Q: The target is a putative endoribonuclease from Carbonactinospora thermoautotrophica.

Target sequence: MTDSPSSHGTPARSLAGRTTVYTAQAPAPAGHYSQAVVAGGLVFLAGQTPRRPDGSRLDPAAPMTELARAVLENLEAVARAAGTSLRHAVRATVYLADLADKTAFEAVWRNYVGDPPPAREVVVSALPFRIEVSAVCLAPDQLSTENSDG

Starting minibinder sequence: SLEDALEDFVDDLRAALEARREERPDLSIPPDPRPMTITDKDGDRTRVTYADLKRAFARFQRERRERGVRTERVSELIREAERLFDELDALA

Backbone model:
């Protein structure tokens, strides 16, 4: 079951269930996982790496700003397919292969997240693709006019 | 810029030193390979190892050499990072 915009008109849904999200505007999963899962008023976004929607990988030698933008655009595409966006992220985990890239990543990150920013942790970890980011966003039913305008 | 990144890195090294002092009351393991969590002044948390810090510093020094950056501020930041690594090593 996908959470498409056309199904947006507040139909009754089981809050005990979960739904998966898919969009061709982000890379297809490279393994046995969903791009995102909607459950409990939240959208859990799978980690994204610097790949284009067709699955091809950016050059790992590219500047971190370019790699970060590709990752965050992938997350944003999935978030939008779920009826939300990174502006509504409440949690994120950022994996960097090299701590030296953190400042450049931060400069790009600021352009995608809301105010106040999400809770976040950065983890330095060996990665061949230099960066991976996962996030959790508020689901559309949590974006009421009073709360989302707030 | 390299200078901005080095300023942030030196702050991260200071936070690492503080984290190690709080984490290790009476035992040293030189150099301690365990991950640590550093927290900056804004509460942002980063999980790193000593090896990760050394690798980042080596990359900054390489970038400095390759780009020919010789400003007084960058030189000060490099020396401060070296001093902070000496302090981290002394906790071992």
């Amino acid at each position: 079951m996908t959470d498409s915009p056309s199904s947006h008109g507040t139909p009754a849904r089981s809050l005990a269930g979960r739904t998966t999200v898919y969009t061709a505007q982000a890379p297809a999963p490279a393994g046995h996982y969903s791009q995102a899962v909607v459950a409990g008023g939240l959208v859990f976004l799978a980690g994204q790496t610097p790949r284009r929607p067709d699955g091809s990988r950016l050059d790992p030698a590219a500047p971190m700003t370019e790699l970060a933008r590709a990752v965050l655009e992938n997350l944003e595409a999935v978030a939008r397919a779920a009826g939300t966006s990174l502006r509504h992220a409440v949690r994120a985990t950022v994996y960097l292969a090299d701590l030296a890239d953190k400042t450049a990543f931060e400069a790009v990150w600021r352009n995608y997240v809301g105010d106040p920013p999400p809770a976040r942790e950065v983890v330095v970890s060996a990665l061949p693709f230099r960066i991976e980011v996962s996030a959790v966003c508020l689901a559309p039913d949590q974006l009421s006019t009073e709360n989302s305008d707030g | 810029s390299l200078e901005d990144a080095l300023e942030d890195f030196v702050d991260d090294l200071r936070a690492a030193l503080e984290a190690r002092r709080e984490e290790r009351p009476d035992l040293s393991i030189p150099p301690d390979p365990r991950p640590m969590t550093i927290t900056d002044k804004d509460g942002d948390r980063t999980r790193v190892t000593y090896a990760d810090l050394k690798r980042a510093f080596a990359r900054f020094q390489r970038e400095r050499r390759e780009r020919g950056v010789r400003t007084e501020r960058v030189s000060e930041l490099i020396r401060e990072a070296e001093r902070l690594f000496d302090e981290l090593d002394a906790l071992a």

A: All structures and binding effects here, however plausible, are predicted rather than measured.

Q: What does p.Ala56Gly/p.Glu63Arg/p.Ser75Thr do to the binder?

A: It is expected to reduce affinity sharply, and no reliable complex emerges. Only Ala56, in helix 2, had a steady contact, resting against target Leu99 and Ala100. Glycine removes its methyl group and may loosen the helix.

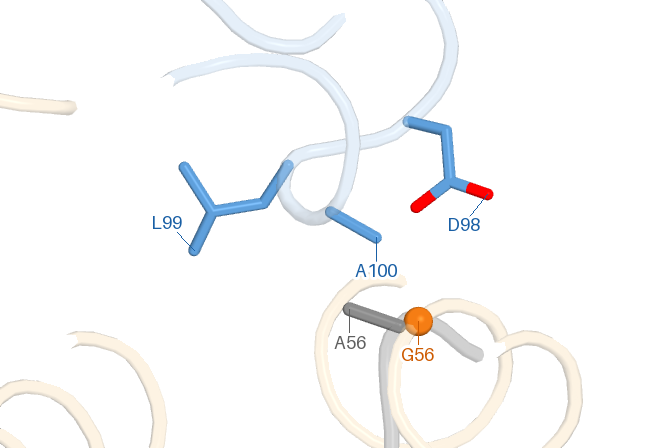
The p.Ala56Gly site with target Asp98, Leu99 and Ala100, showing the old side chain in gray, the new residue in orange and the target in blue. These views use one predicted model apiece and draw its polar contacts as dashes; the description keeps to bonds found in a majority of the models.

Q: What about p.Asp12Glu/p.Thr46Met/p.Arg55Asn?

A: Affinity is expected to fall. Glu12 in helix 1 keeps the salt bridge to target Lys102, and binder Asp44 gains one. However, Met46 in strand 2 trades a hydrogen bond to that lysine for packing, and the shorter Asn55 in helix 2 loses the bond to target Ala97's backbone.

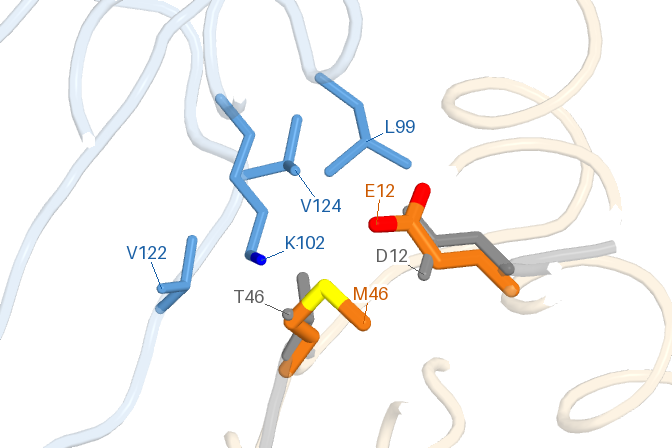
The p.Thr46Met/p.Asp12Glu mutations with target Leu99, Lys102, Val122 and Val124.

Q: How does p.Asp52His/p.Arg55Val/p.Arg59Tyr fare?

A: A large affinity loss is expected, with the binder's placement uncertain. In helix 2, Asp52 lay against target Val124, Arg55 bonded to target Ala97, and Arg59 formed salt bridges with target Asp98 and Asp101. Valine and tyrosine lack the charge and reach to copy those arginines.

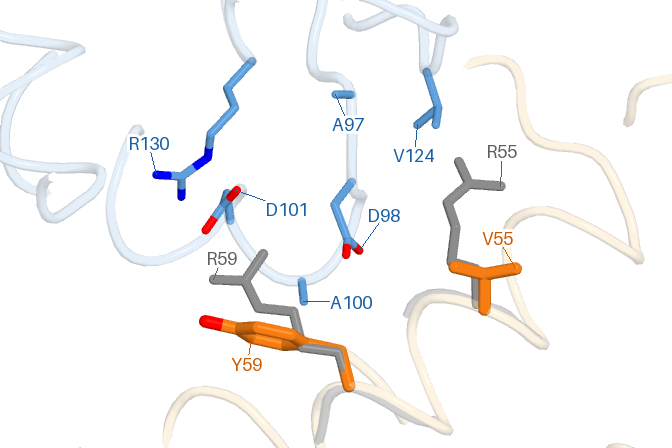
The p.Arg59Tyr/p.Arg55Val mutations, overlaid on the earlier pose, with target Ala97, Asp98 and Asp101.

Q: And p.Asp12Asn/p.Arg45Ala/p.Arg47Gln?

A: This is expected to reduce affinity greatly, leaving no dependable pose. Binder Arg45 and Arg47 paired backbone to backbone with the target strand at Val122 and Val124. New side chains could allow that, but the salt bridges from Asp12 to target Lys102 and Arg45 to target Glu121 become impossible.

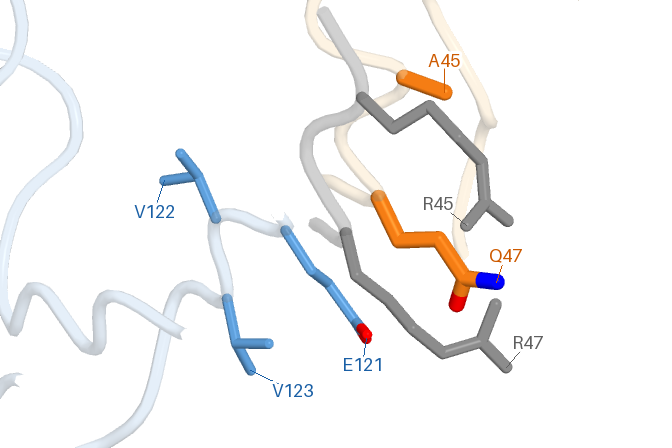
The p.Arg47Gln/p.Arg45Ala mutations with target Glu121, Val122 and Val123.

Q: What follows from p.Asp12Ile/p.Glu22Arg/p.Glu23Gln?

A: Lower affinity is expected. Ile12 gives up the salt bridge to target Lys102 and finds no steady partner, though binder Asp40 and Asp42 now engage that lysine. Binder Phe9 leaves target Leu99, and Arg45 and Thr46 each lose a hydrogen bond. Positions 22 and 23 have no lasting target contact.

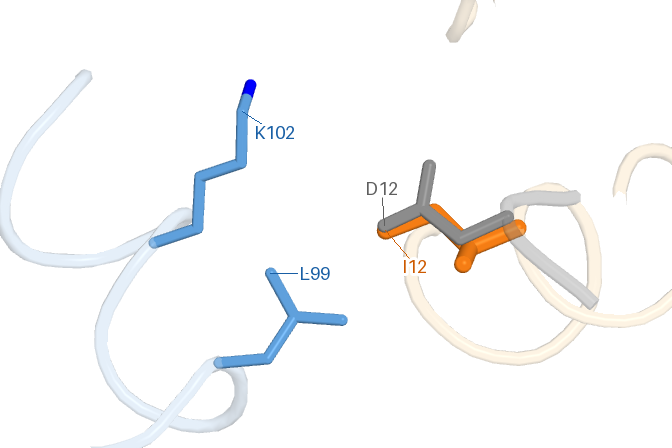
The p.Asp12Ile mutation with target Leu99 and Lys102.

Q: What happens with p.Ala5Leu/p.Arg47Val/p.Arg59Lys?

A: Expected affinity drops steeply, and the binding mode is unresolved. Leucine may crowd target Thr103, which Ala5 in helix 1 touched. Valine shortens a side chain that lay against target Val123. Lysine keeps the charge but may not bridge both target aspartates as Arg59 did.

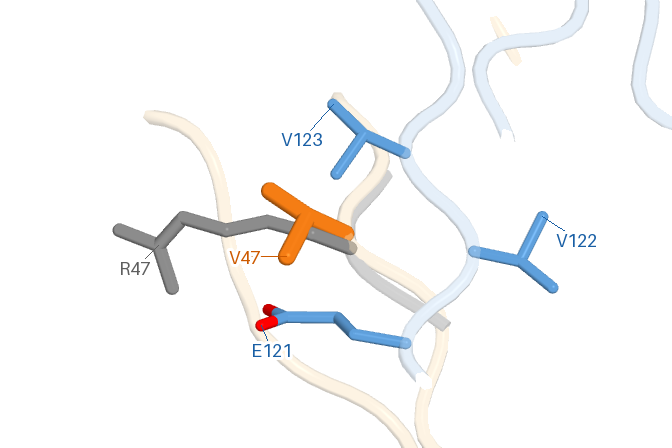
The p.Arg47Val mutation with target Glu121, Val122 and Val123.

Q: How about p.Asp8Asn/p.Asp12Trp/p.Arg59Ile?

A: These are expected to reduce affinity severely, with no trustworthy placement. Asp8 in helix 1 hydrogen-bonded to target Thr103, which asparagine might still do. The likelier cost is that tryptophan and isoleucine cannot form salt bridges to target Lys102, Asp98 and Asp101.

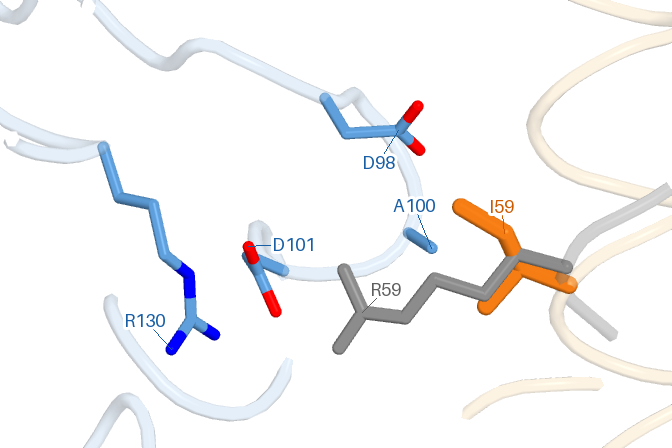
The p.Arg59Ile mutation with target Asp98, Ala100, Asp101 and Arg130.

Q: What does p.Asp8Gln/p.Ala56Gly/p.Phe60Leu give?

A: Much lower affinity is expected. Gln8 rests on target Lys102 instead of bonding to Thr103. Gly56 loses target Leu99 and only grazes Asp98 and Ala100, while Leu60 in helix 2 still meets target Ala100. Both rounds with Gly56 fare poorly, suggesting the methyl group matters, though neither isolates it.

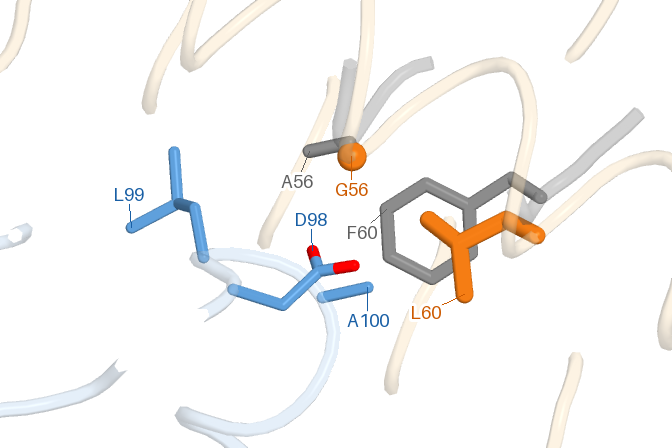
The p.Ala56Gly/p.Phe60Leu mutations with target Asp98, Leu99 and Ala100.

Q: And p.Asp8Glu/p.Arg45Trp/p.Arg47Asn?

A: The combination is expected to reduce affinity markedly. Glu8 loses the bond to target Thr103. Trp45 abandons target Glu121 to lie against Leu96, Leu99, Lys102 and Val122, and Asn47 bonds only to target Val124's backbone. Binder Thr46 now pairs with target Val122, suggesting a shifted strand, while binder Phe9 and Asp44 lose target Leu99 and Arg120, respectively.

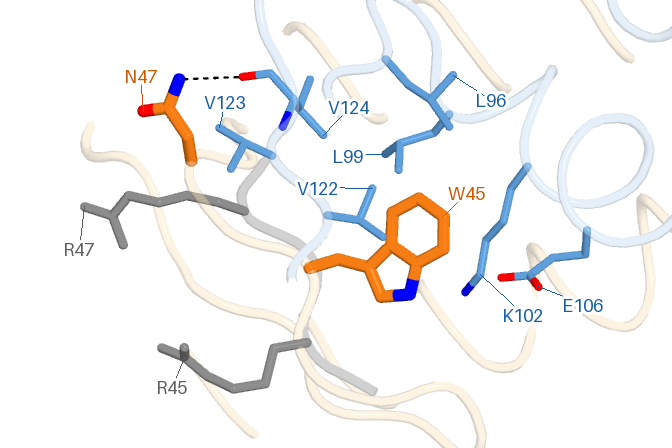
The p.Arg45Trp/p.Arg47Asn mutations, with the old binder overlaid on the new pose, near target Leu96, Leu99, Lys102, Val122 and Val124.

Q: What about p.Asp12Ile/p.Arg24Ala/p.Arg67Gln?

A: This is expected to enhance affinity, and it replaces the starting design as the current lead. Ile12 exchanges its salt bridge for hydrophobic contact with target Leu99. Target Lys102 gains binder Asp44 as a partner but loses Thr46. Loop position 24 and helix position 67 make no steady target contact. Since Ile12 also appears in the less favorable fifth round, any benefit seems to depend on context.

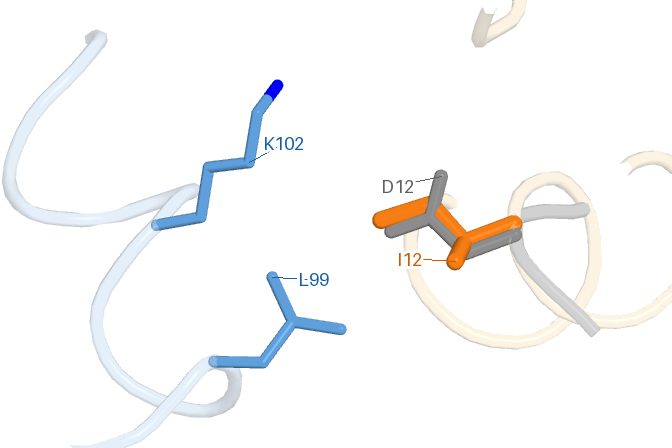
The p.Asp12Ile mutation with target Leu99 and Lys102.

Q: How does p.Phe9Met/p.Asp52His/p.Arg55Met compare with the current lead?

A: Far lower affinity is expected, and the complex is poorly defined. Flexible methionine replaces the Phe9 ring against target Leu99, histidine adds bulk beside target Val124, and Met55 cannot donate arginine's hydrogen bond to target Ala97. Any could contribute.

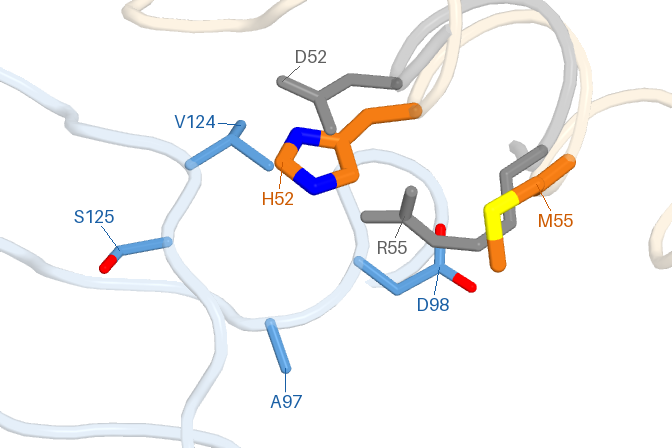
The p.Asp52His/p.Arg55Met mutations, overlaid on the earlier pose, with target Ala97, Asp98, Val124 and Ser125.

Q: What of p.Arg45Phe/p.Asp52Ile/p.Arg59Asp?

A: Expected affinity plunges, without a credible pose. Positions 45 and 52, which contacted target Val122 and Val124, turn hydrophobic. Asp59 reverses the charge that paired with target Asp98 and Asp101, so repulsion is plausible.

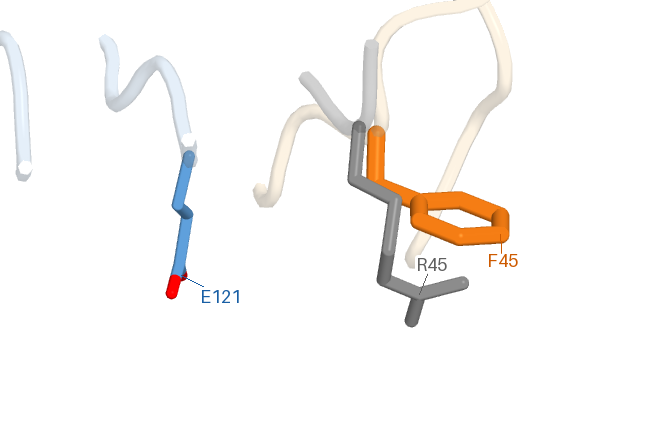
The p.Arg45Phe mutation with target Glu121.

Q: And p.Ile12Trp/p.Asp40Glu/p.Ala56Lys?

A: They are expected to reduce affinity heavily, with the binder's position unsettled. Ile12 and Ala56 both touched target Leu99, where tryptophan and lysine may be too large. Glu40, in strand 1, keeps the charge that paired with target Lys102 but extends its reach.

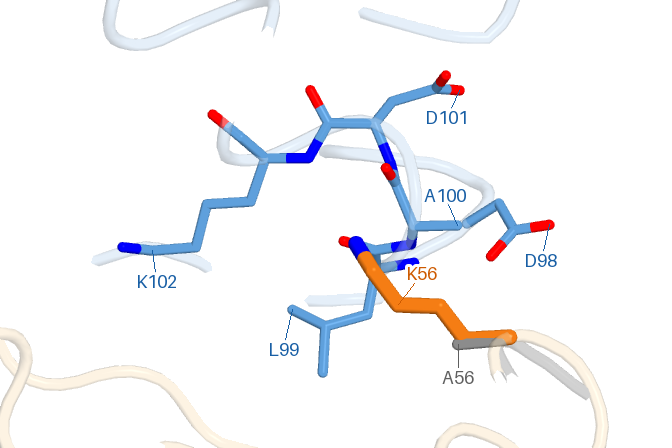
The p.Ala56Lys mutation, overlaid on the earlier pose, with target Asp98, Leu99, Ala100, Asp101 and Lys102.

Q: What results from p.Ala5Ser/p.Thr46Val/p.Arg47Val?

A: A large reduction in affinity is expected. Ser5 skims target Thr103 as alanine did, and Val46 only brushes target Val122, where threonine sat firmly. Val47 keeps the backbone pairing and adds contact with target Glu121 and Val123. These modest changes do not explain so big a drop.

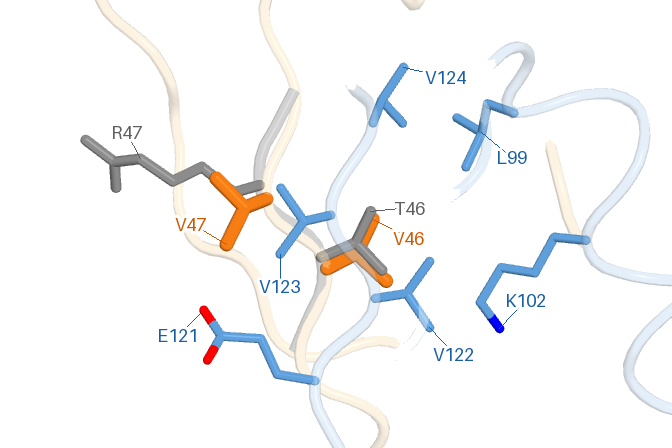
The p.Arg47Val/p.Thr46Val mutations with target Glu121, Val122, Val123 and Val124.

Q: What does p.Ala19Val/p.Glu22Arg/p.Pro33Ser do?

A: It is expected to enhance affinity and becomes the current lead. Positions 19 and 22 in helix 1 and 33 in a loop make no steady target contact before or after, so contacts cannot explain the gain. An effect on the binder's fold is possible.

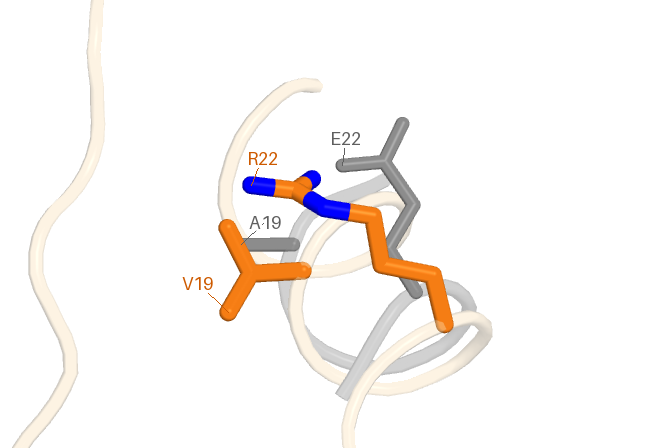
The p.Ala19Val/p.Glu22Arg mutations, with no target residue near enough to draw.

Q: Which design is best overall?

A: The current lead, carrying p.Asp12Ile/p.Ala19Val/p.Glu22Arg/p.Arg24Ala/p.Pro33Ser/p.Arg67Gln. Its interface is confidently modelled, and its expected affinity is far above the starting design's.

Final sequence: SLEDALEDFVDILRAALEVRRREAPDLSIPPDSRPMTITDKDGDRTRVTYADLKRAFARFQRERREQGVRTERVSELIREAERLFDELDALA

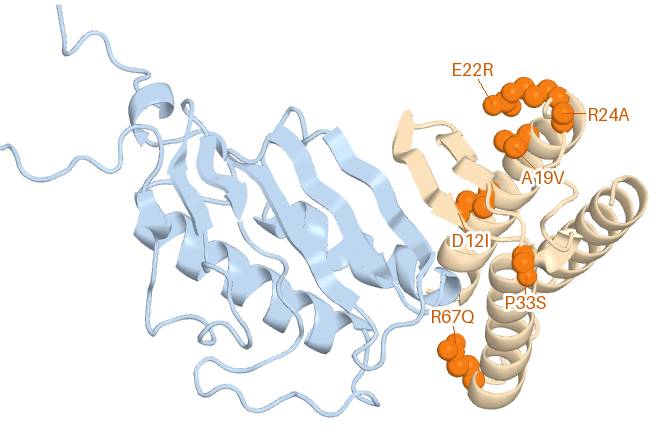
The final complex, with the target pale blue, the binder pale orange and side chains that differ from the start as orange spheres.

Q: What does this target want from a binder?

A: The predictions favor a strand pairing with target Val122 and Val124, with binder Arg45 reaching target Glu121, Thr46 against Val122 and Arg47 along Val123. They favor hydrophobic cover for target Leu99 and Ala100 from binder Phe9, Ile12, Val48, Ala56 and Phe60, with position 56 kept small.

Around that patch, binder Arg59 complements target Asp98 and Asp101, while binder Asp40 and Asp44 meet target Lys102, with Asp44 also reaching Arg120. Binder Asp8 and Arg55 hydrogen-bond to target Thr103 and Ala97, and compact Ala5 and Asp52 sit against target Thr103 and Val124.

The predictions disfavor replacing the arginines at 45, 47, 55 and 59, tryptophan at 12, and glycine or lysine at 56. Because mutations always come in groups, each of these preferences remains an inference.